# Side-chain replacements in a minibinder against a Spirosoma response regulatory domain

Target, a response regulatory domain-containing protein from Spirosoma: MNEASNNSSGLPPTPPANRKPLLGMSFLVVEDYPLNVLFAKRLLEGWCGQIDVAKNGQEALELLNPARHTMVLMDLQMPVMDGYESARRMRERGETLPIIALTADTTVDIETQVQANGLNGILTKPLQSDRLLKLILDYQSPETR

Starting minibinder, 88 residues: DLDDEEIRRRIRRLEEKYGDEPFARFMREVLKNALRLRRRGNADGIREFIDFLDDNRDEVLEEMRGSAERRRRRLRDFRDLLEMILRR

Predicted structure:
């Protein structure tokens, strides 16, 4: 860490990041494996985001609440109903909120299928905190009014 | 990269030792992605996951089966390989 941390402003102590960049946001995390859930939860709650968890695509359809949820983080490979089918059904219901695919694979075929099924973006697993936060904040453009 | 081939061989060896149980499958994807991150020079991304395993050790161990000693050894084996990827 260097002095560019901005904590060297002389104010004692600058709250560690007193930053709650996701405060007021709620995420539907769709993921069936507990360690993937735990990692996502650690990151999002560390930024003061709220989380609901669905363990498959069908549960995601049942739990999704567009009045509450700001964004869906959707694992593509799940039993029962995969993330592509779940996203497609959300769009068929008229849901317009961002749906971000979570995947271990970033091949060109994944990007095509993501777009074809109404998902808005792709993040690799394991999640990288800087990429996740940047993506979330990009969707929360100042034009949210 | 020849180091990548050695690491992939070690990944396969851990898969053979521990089978295809859920934690081993999870760590296989983590390790494959760590190799990708290493090639792009993203050491911070690899370190972040090591820190996750260290900070959540009890919860990680609870996702495994077997005796406590067996679970600790399994976590150590995978974590050590992840550290090797970070340093090489």
């Amino acid at each position: 860490m260097n002095e560019a941390s901005n904590n060297s402003s002389g104010l004692p102590p600058t709250p560690p990041a007193n930053r709650k960049p996701l405060l007021g946001m709620s995420f539907l995390v769709v993921e069936d494996y507990p360690l993937n859930v735990l990692f996502a939860k650690r990151l999002l709650e560390g930024w003061c985001g709220q989380i609901d968890v669905a363990k498959n695509g069908q549960e995601a359809l049942e739990l999704l609440n567009p009045a509450r949820h700001t964004m869906v983080l959707m694992d593509l490979q799940m039993p029962v109903m995969d993330g592509y089918e779940s996203a497609r059904r959300m769009r068929e219901r008229g849901e317009t909120l961002p749906i971000i695919a979570l995947t271990a694979d970033t091949t060109v075929d994944i990007e095509t299928q993501v777009q074809a099924n109404g998902l808005n973006g792709i993040l690799t697993k394991p999640l990288q905190s800087d990429r996740l936060l940047k993506l979330i904040l990009d969707y929360q453009s100042p034009e949210t009014r | 990269d020849l180091d990548d081939e050695e690491i992939r061989r070690r990944i396969r060896r851990l898969e053979e030792k521990y089978g295809d149980e859920p934690f081993a499958r999870f760590m296989r994807e983590v390790l494959k992605n760590a190799l990708r991150l290493r090639r792009r020079g993203n050491a911070d991304g690899i370190r972040e996951f090591i820190d996750f395993l260290d900070d959540n050790r009890d919860e990680v161990l609870e996702e495994m089966r077997g005796s406590a000693e067996r679970r600790r050894r399994r976590l150590r084996d995978f974590r050590d390989l992840l550290e090797m990827i970070l340093r090489r």

Helices 2 and 3 of the binder lie across two parts of the target. One runs from Y33 into a helix bearing L35, L38, F39 and R42. The other comprises A104 and the stretch from K125 to D130.

All structures and changes in binding described here are computed, and none is confirmed by measurement. Each round is compared with the parent, the best design up to that point. Replacements always refer to the binder.

## Contacts around target A104, R42 and Q128

In round 1, E29R is predicted to improve binding, and it enters the parent. Both side chains rest against target A104 from helix 2, so the local contact does not explain why the positive charge is preferred. Elsewhere, binder N33 gains a hydrogen bond to target Q128, and binder E48 loses one to the backbone of target S129.

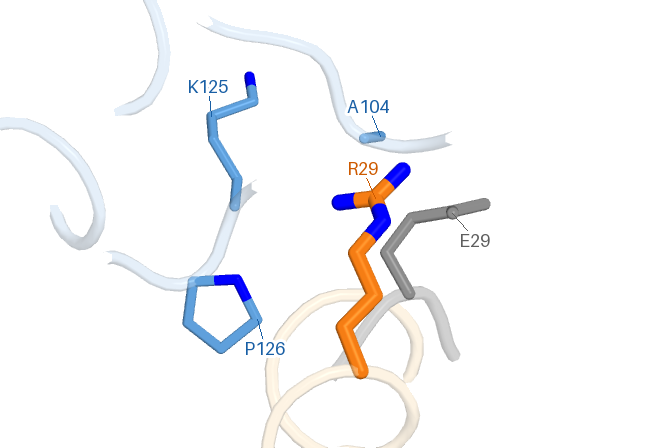
E29R beside target A104, K125 and P126, with the old side chain gray, the new one orange and target residues blue. These views use one predicted model apiece and draw its polar contacts as dashes; the text counts only contacts that most of the models share.

Round 2, E48R with N56D, leaves the modelled complex about as stable, and the parent stands. In helix 3, R48 keeps a hydrogen bond to target S129 and trades target F39 for L43. D56 forms a salt bridge with target R42 while binder D55 loses its own, which suggests an exchange of partners without net gain.

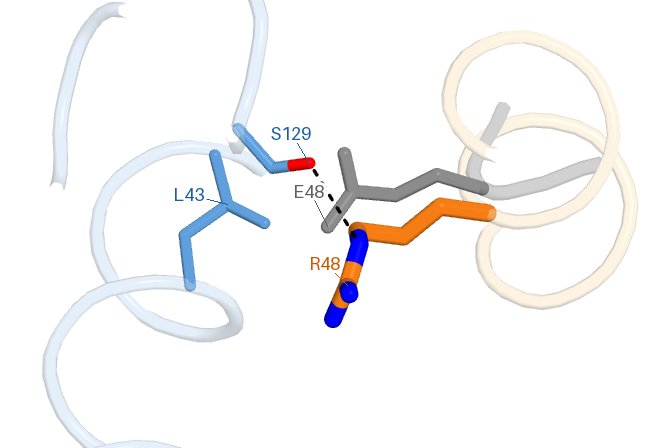
E48R near target L43 and S129, with the old binder overlaid on the new pose.

On the prediction for round 3, L37F would weaken binding. The leucine in helix 2 only grazes target Q128, whereas the ring lies against T124, K125, P126 and Q128. Binder N33 loses its contacts with target P126 and Q128, so the added bulk may displace a more useful neighbour.

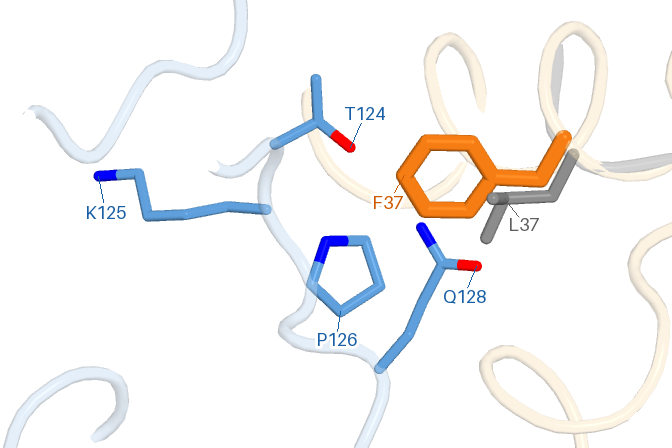
L37F near target T124, K125, P126 and Q128, with the old binder overlaid on the new pose.

Round 4 introduces F52N, and predicted affinity falls sharply. F52 reaches from helix 3 to target L38, F39 and R42. Asparagine no longer reaches L38, and binder F49 also loses target F39. A small amide is probably a poor cover for this largely nonpolar surface.

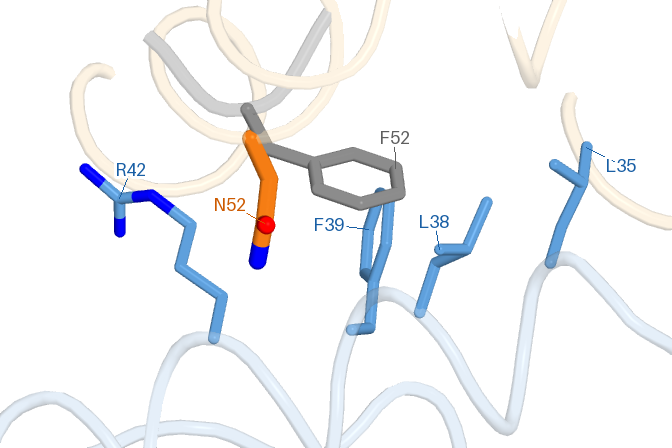
F52N among target L35, L38, F39 and R42.

## Helix 2 between target Y33 and P126

Round 5 combines P22M, R29F and V30Y, with poorer predicted binding. M22 still meets target Y33, F29 extends to target K125, and Y30 hydrogen-bonds to target N36. However, the binder shifts, F23 loses its backbone hydrogen bond to target Y33, and binder N33 leaves target P126 and Q128. No single replacement can be blamed.

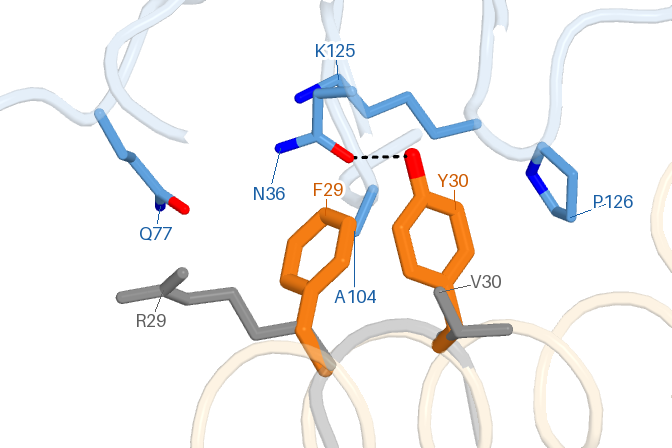
R29F and V30Y near target N36, A104, K125 and P126, with the old binder overlaid on the new pose.

V30F, in round 6, leaves computed stability essentially unchanged and is not retained. Like valine, the ring touches target P126. The binder shifts, gaining contact around target Q128 and S129 but losing some at Y33 and N36, and these changes may cancel.

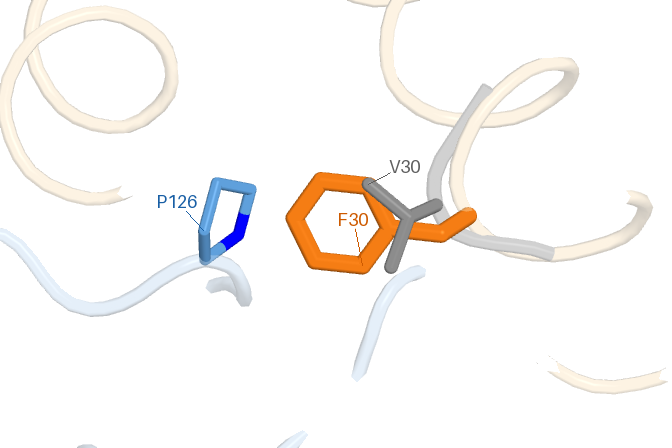
V30F beside target P126, with the old binder overlaid on the new pose.

In round 7, F26I, F49V and N56I together would make binding much weaker on this prediction, and the binder cannot be placed reliably. In the parent, F26 covers target Y33, L35 and N36, F49 covers target F39 and P126, and N56 touches target L38. Losing two rings at once plausibly removes too much packing.

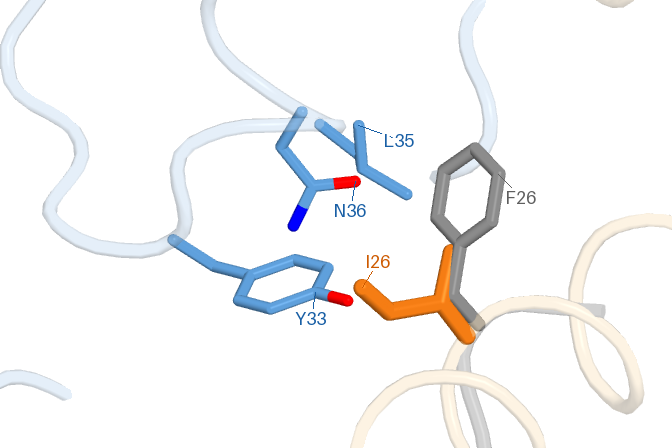
F26I near target Y33, L35 and N36, with the variant overlaid on the earlier pose.

Round 8 pairs R29F with E63W, and predicted affinity is far lower. F29 again touches target A104 and K125. Despite its size, W63 in helix 3 keeps only target P34, where glutamate also reaches L35. The binder shifts, and its N33 again loses target P126 and Q128.

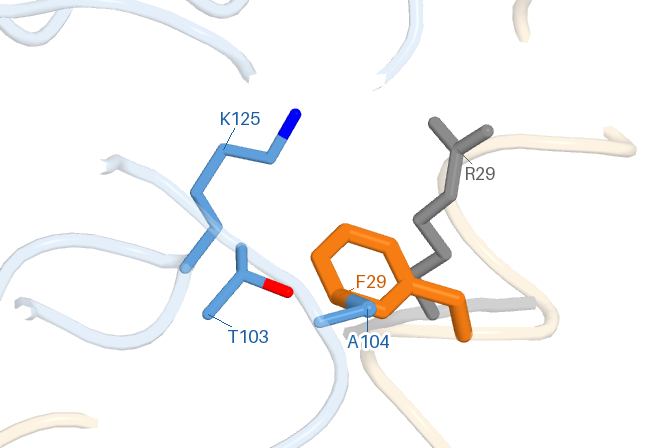
R29F near target T103, A104 and K125, with the old binder overlaid on the new pose.

For F26H with D55S, in round 9, the prediction is poorer binding. H26 keeps target Y33 and hydrogen-bonds to N36, but gives up L35. S55 loses the salt bridge to target R42, and the pose shifts. Either the lost nonpolar contact or the lost charge pair could be responsible.

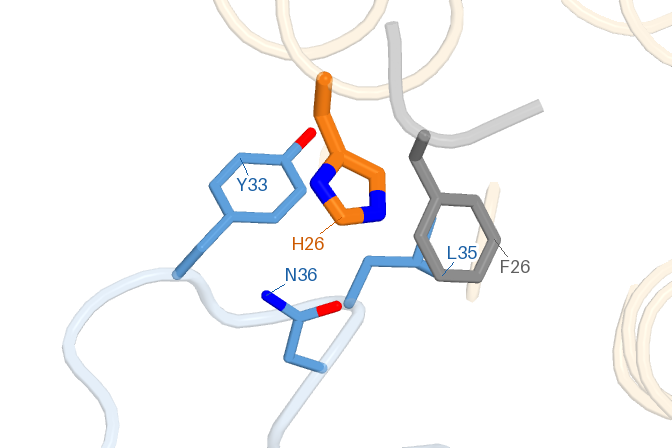
F26H beside target Y33, L35 and N36.

## The P126–D130 stretch and the Y33–L35 patch

Round 10 brings G45E, F49K and N56H, which stabilize the modelled complex and all enter the parent. In helix 3, G45 has no steady contact, whereas E45 lies against target Q128 and S129. It hydrogen-bonds to the S129 side chain and the backbone of S129 and D130, despite sitting near the like charge of D130.

K49 preserves the packing on target F39 and P126 and adds a hydrogen bond to the L127 backbone, as suits a hydrocarbon chain with a polar tip. H56 keeps target L38 and hydrogen-bonds to R42. The gain appears to come from adding polar bonds while keeping the packing, though the three contributions cannot be separated.

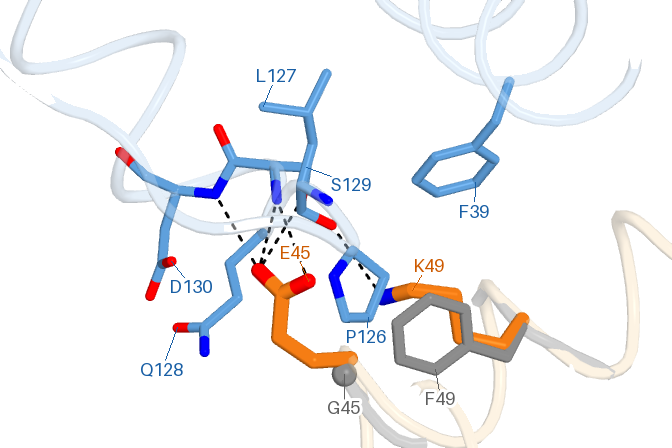
F49K and G45E near target F39 and P126 to D130, with the old binder overlaid on the new pose.

In round 11, P22I, F26Y and D55S are expected to weaken binding greatly, and no dependable pose emerges. In the parent, P22 and F26 both meet target Y33, and D55 pairs with target R42. Disturbing both regions may be too much, but the cause is unresolved.

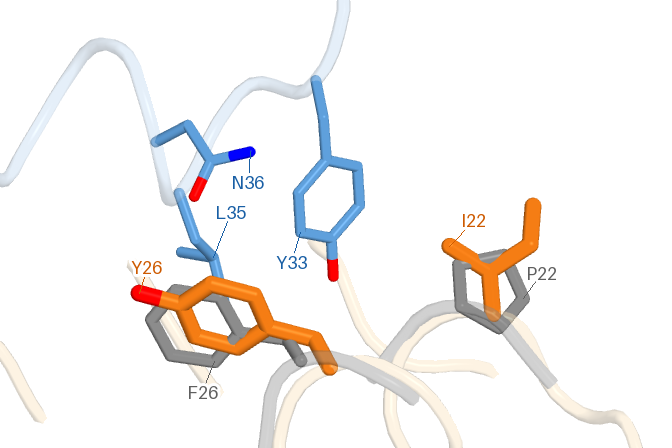
F26Y and P22I near target Y33, L35 and N36, with the variant overlaid on the earlier pose.

With F23M and D55G in round 12, predicted affinity drops steeply, and the binder's placement is again uncertain. The parent's F23 rests on target L35 and bonds to Y33 through its backbone. Glycine cannot form the salt bridge to target R42 and may also loosen helix 3.

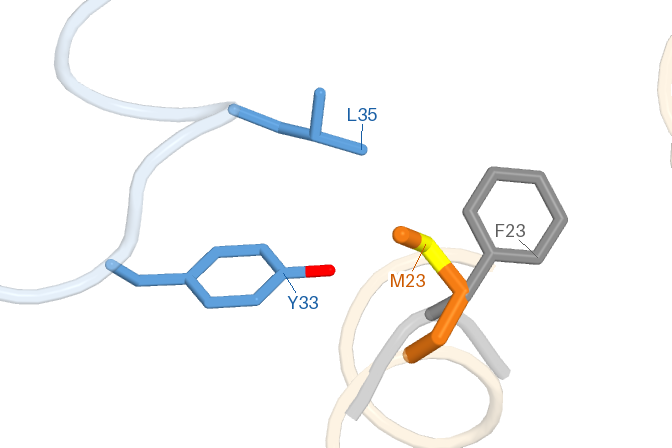
F23M near target Y33 and L35, with the variant overlaid on the earlier pose.

Round 13, L37N with E48I, gives improved predicted binding, and both are carried forward. N37 turns a glancing contact with target Q128 into a hydrogen bond, suggesting that a small polar group fits where the ring of round 3 does not. I48 gives up the bond to target S129 but keeps F39, a natural partner for a nonpolar side chain. Binder N42 also gains a hydrogen bond to target D130. Neither replacement is tested alone.

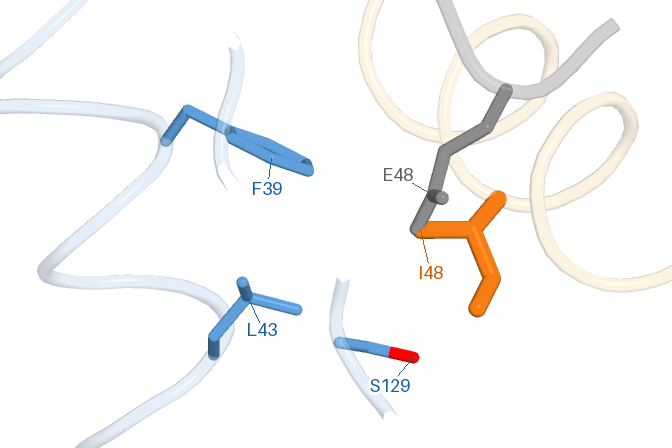
E48I near target F39, L43 and S129.

## Positions facing target P126, S129 and L35

In round 14, V30Y alone leaves the modelled complex about as stable, so valine stays. Tyrosine touches target P126 just as valine does, while nearby contacts are both gained and lost. As with V30F, a ring here seems tolerated but offers no advantage.

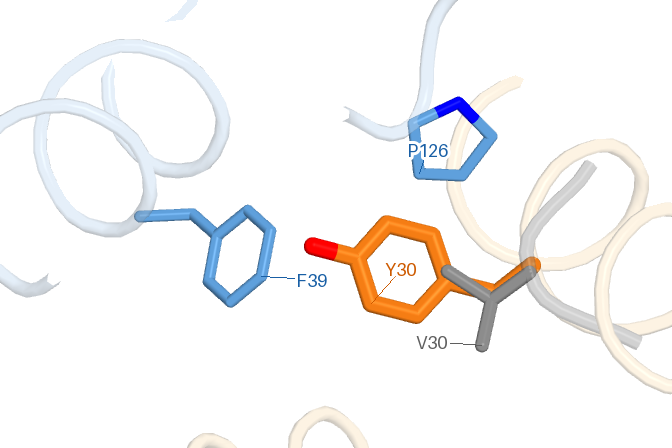
V30Y near target F39 and P126.

R29Q, N37D and A43R, in round 15, would make binding weaker on this prediction. Q29 adds a hydrogen bond to the backbone of target A104, D37 keeps the bond to target Q128, and position 43 still has no steady partner. The cost may lie elsewhere, since binder N33, E45 and K49 lose contacts with target Q128, S129 and F39, respectively.

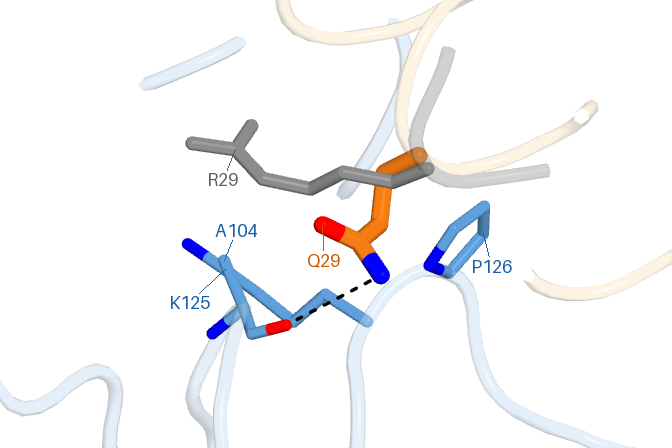
R29Q near target A104, K125 and P126.

Round 16 combines D44M and V60F, and predicted affinity is much worse, with no trustworthy pose. In helix 3 of the parent, D44 has no steady target contact, while V60 sits against target L35. A ring may crowd that leucine, although an effect of M44 cannot be excluded.

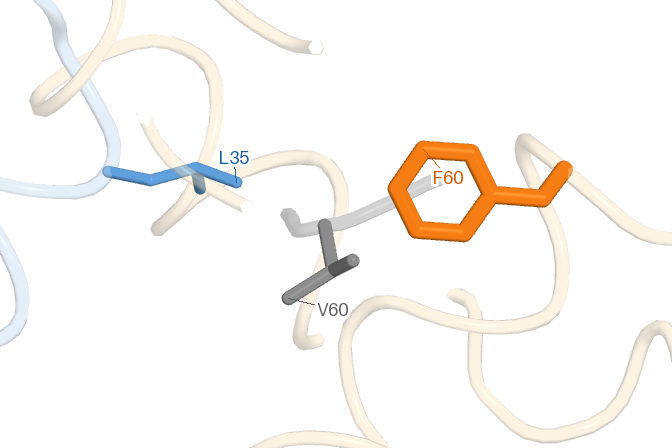
V60F beside target L35, with the variant overlaid on the earlier pose.

For R29W, E45T and D51E, in round 17, predicted binding is far poorer. W29 touches target A104 and P126, while binder N33 and K49 lose P126. The shorter T45 merely touches target D130 and forms none of the glutamate's hydrogen bonds, a plausible source of the loss. Position 51 remains only marginally in contact with target R42.

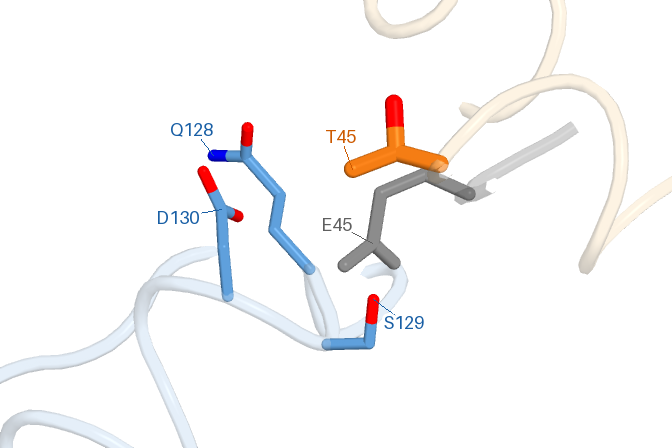
E45T near target Q128, S129 and D130.

F26Q, alone in round 18, destabilizes the modelled complex. Like histidine, glutamine keeps target Y33 and hydrogen-bonds to N36 but abandons L35. Binder P22 and F23 also lose contacts with target Y33. The new bond apparently cannot make up for the phenyl ring's packing.

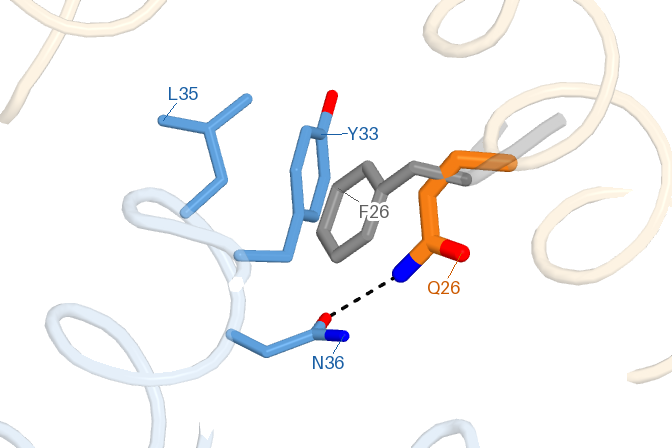
F26Q beside target Y33, L35 and N36.

In round 19, F26Y, D51N and F52M are predicted to make binding much weaker. Y26 keeps the same target partners as phenylalanine, and N51 loses only a faint contact with target R42. M52 trades target L38 for L43. The loss of L38 echoes F52N, although a cost from the tyrosine hydroxyl remains possible.

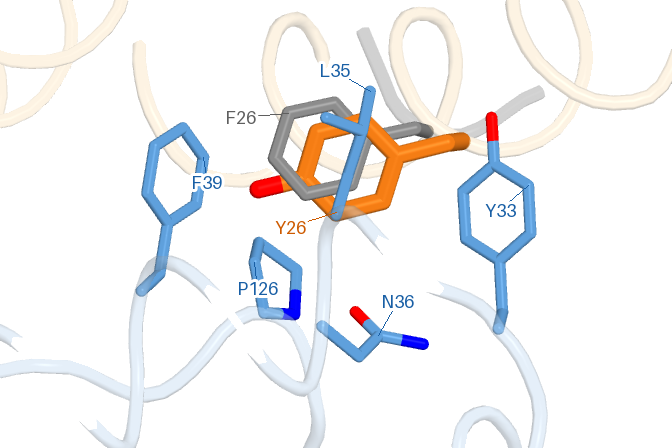
F26Y among target Y33, L35, N36, F39 and P126.

## The complete interface

The best design is that of round 13, carrying E29R, L37N, G45E, E48I, F49K and N56H. It has a confidently modelled interface and is predicted to bind far better than the starting design.

Final sequence: DLDDEEIRRRIRRLEEKYGDEPFARFMRRVLKNALRNRRRGNADEIRIKIDFLDDHRDEVLEEMRGSAERRRRRLRDFRDLLEMILRR

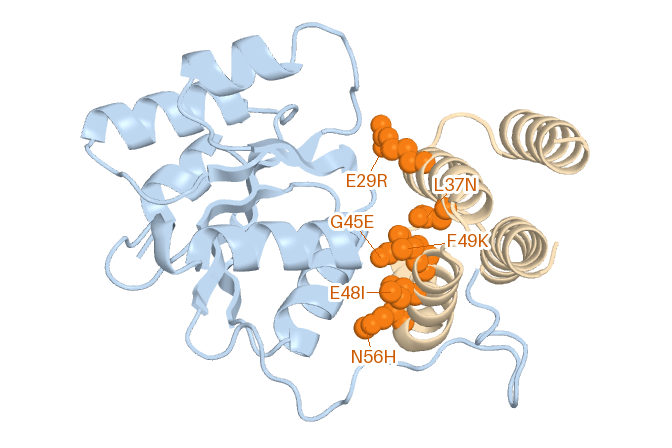
The final complex, with the target pale blue, the binder pale orange and side chains that differ from the start as orange spheres.

The predictions favor phenylalanine at binder position 26, over target Y33, L35 and N36, and at 52, over target L38, F39 and R42. These have the clearest support, since a polar replacement of either alone weakens predicted binding. Binder F23, V60 and the D55 salt bridge to target R42 also seem worth keeping, although they are only replaced in combinations.

Along target P126 to D130, the predictions favor hydrogen-bonding side chains: asparagine at binder positions 33 and 37, glutamate at 45 and lysine at 49. Nonpolar I48 suits target F39, and H56 spans target L38 and R42. Apart from the unchanged N33, these choices are supported only as groups. Arginine is preferred to glutamate at 29, and valine suffices at 30.

The changes to avoid are a bulky ring at 37, probably rings at 29 and 60 or a short side chain at 45, and any trade of packing on target L35 or L38 for a polar group.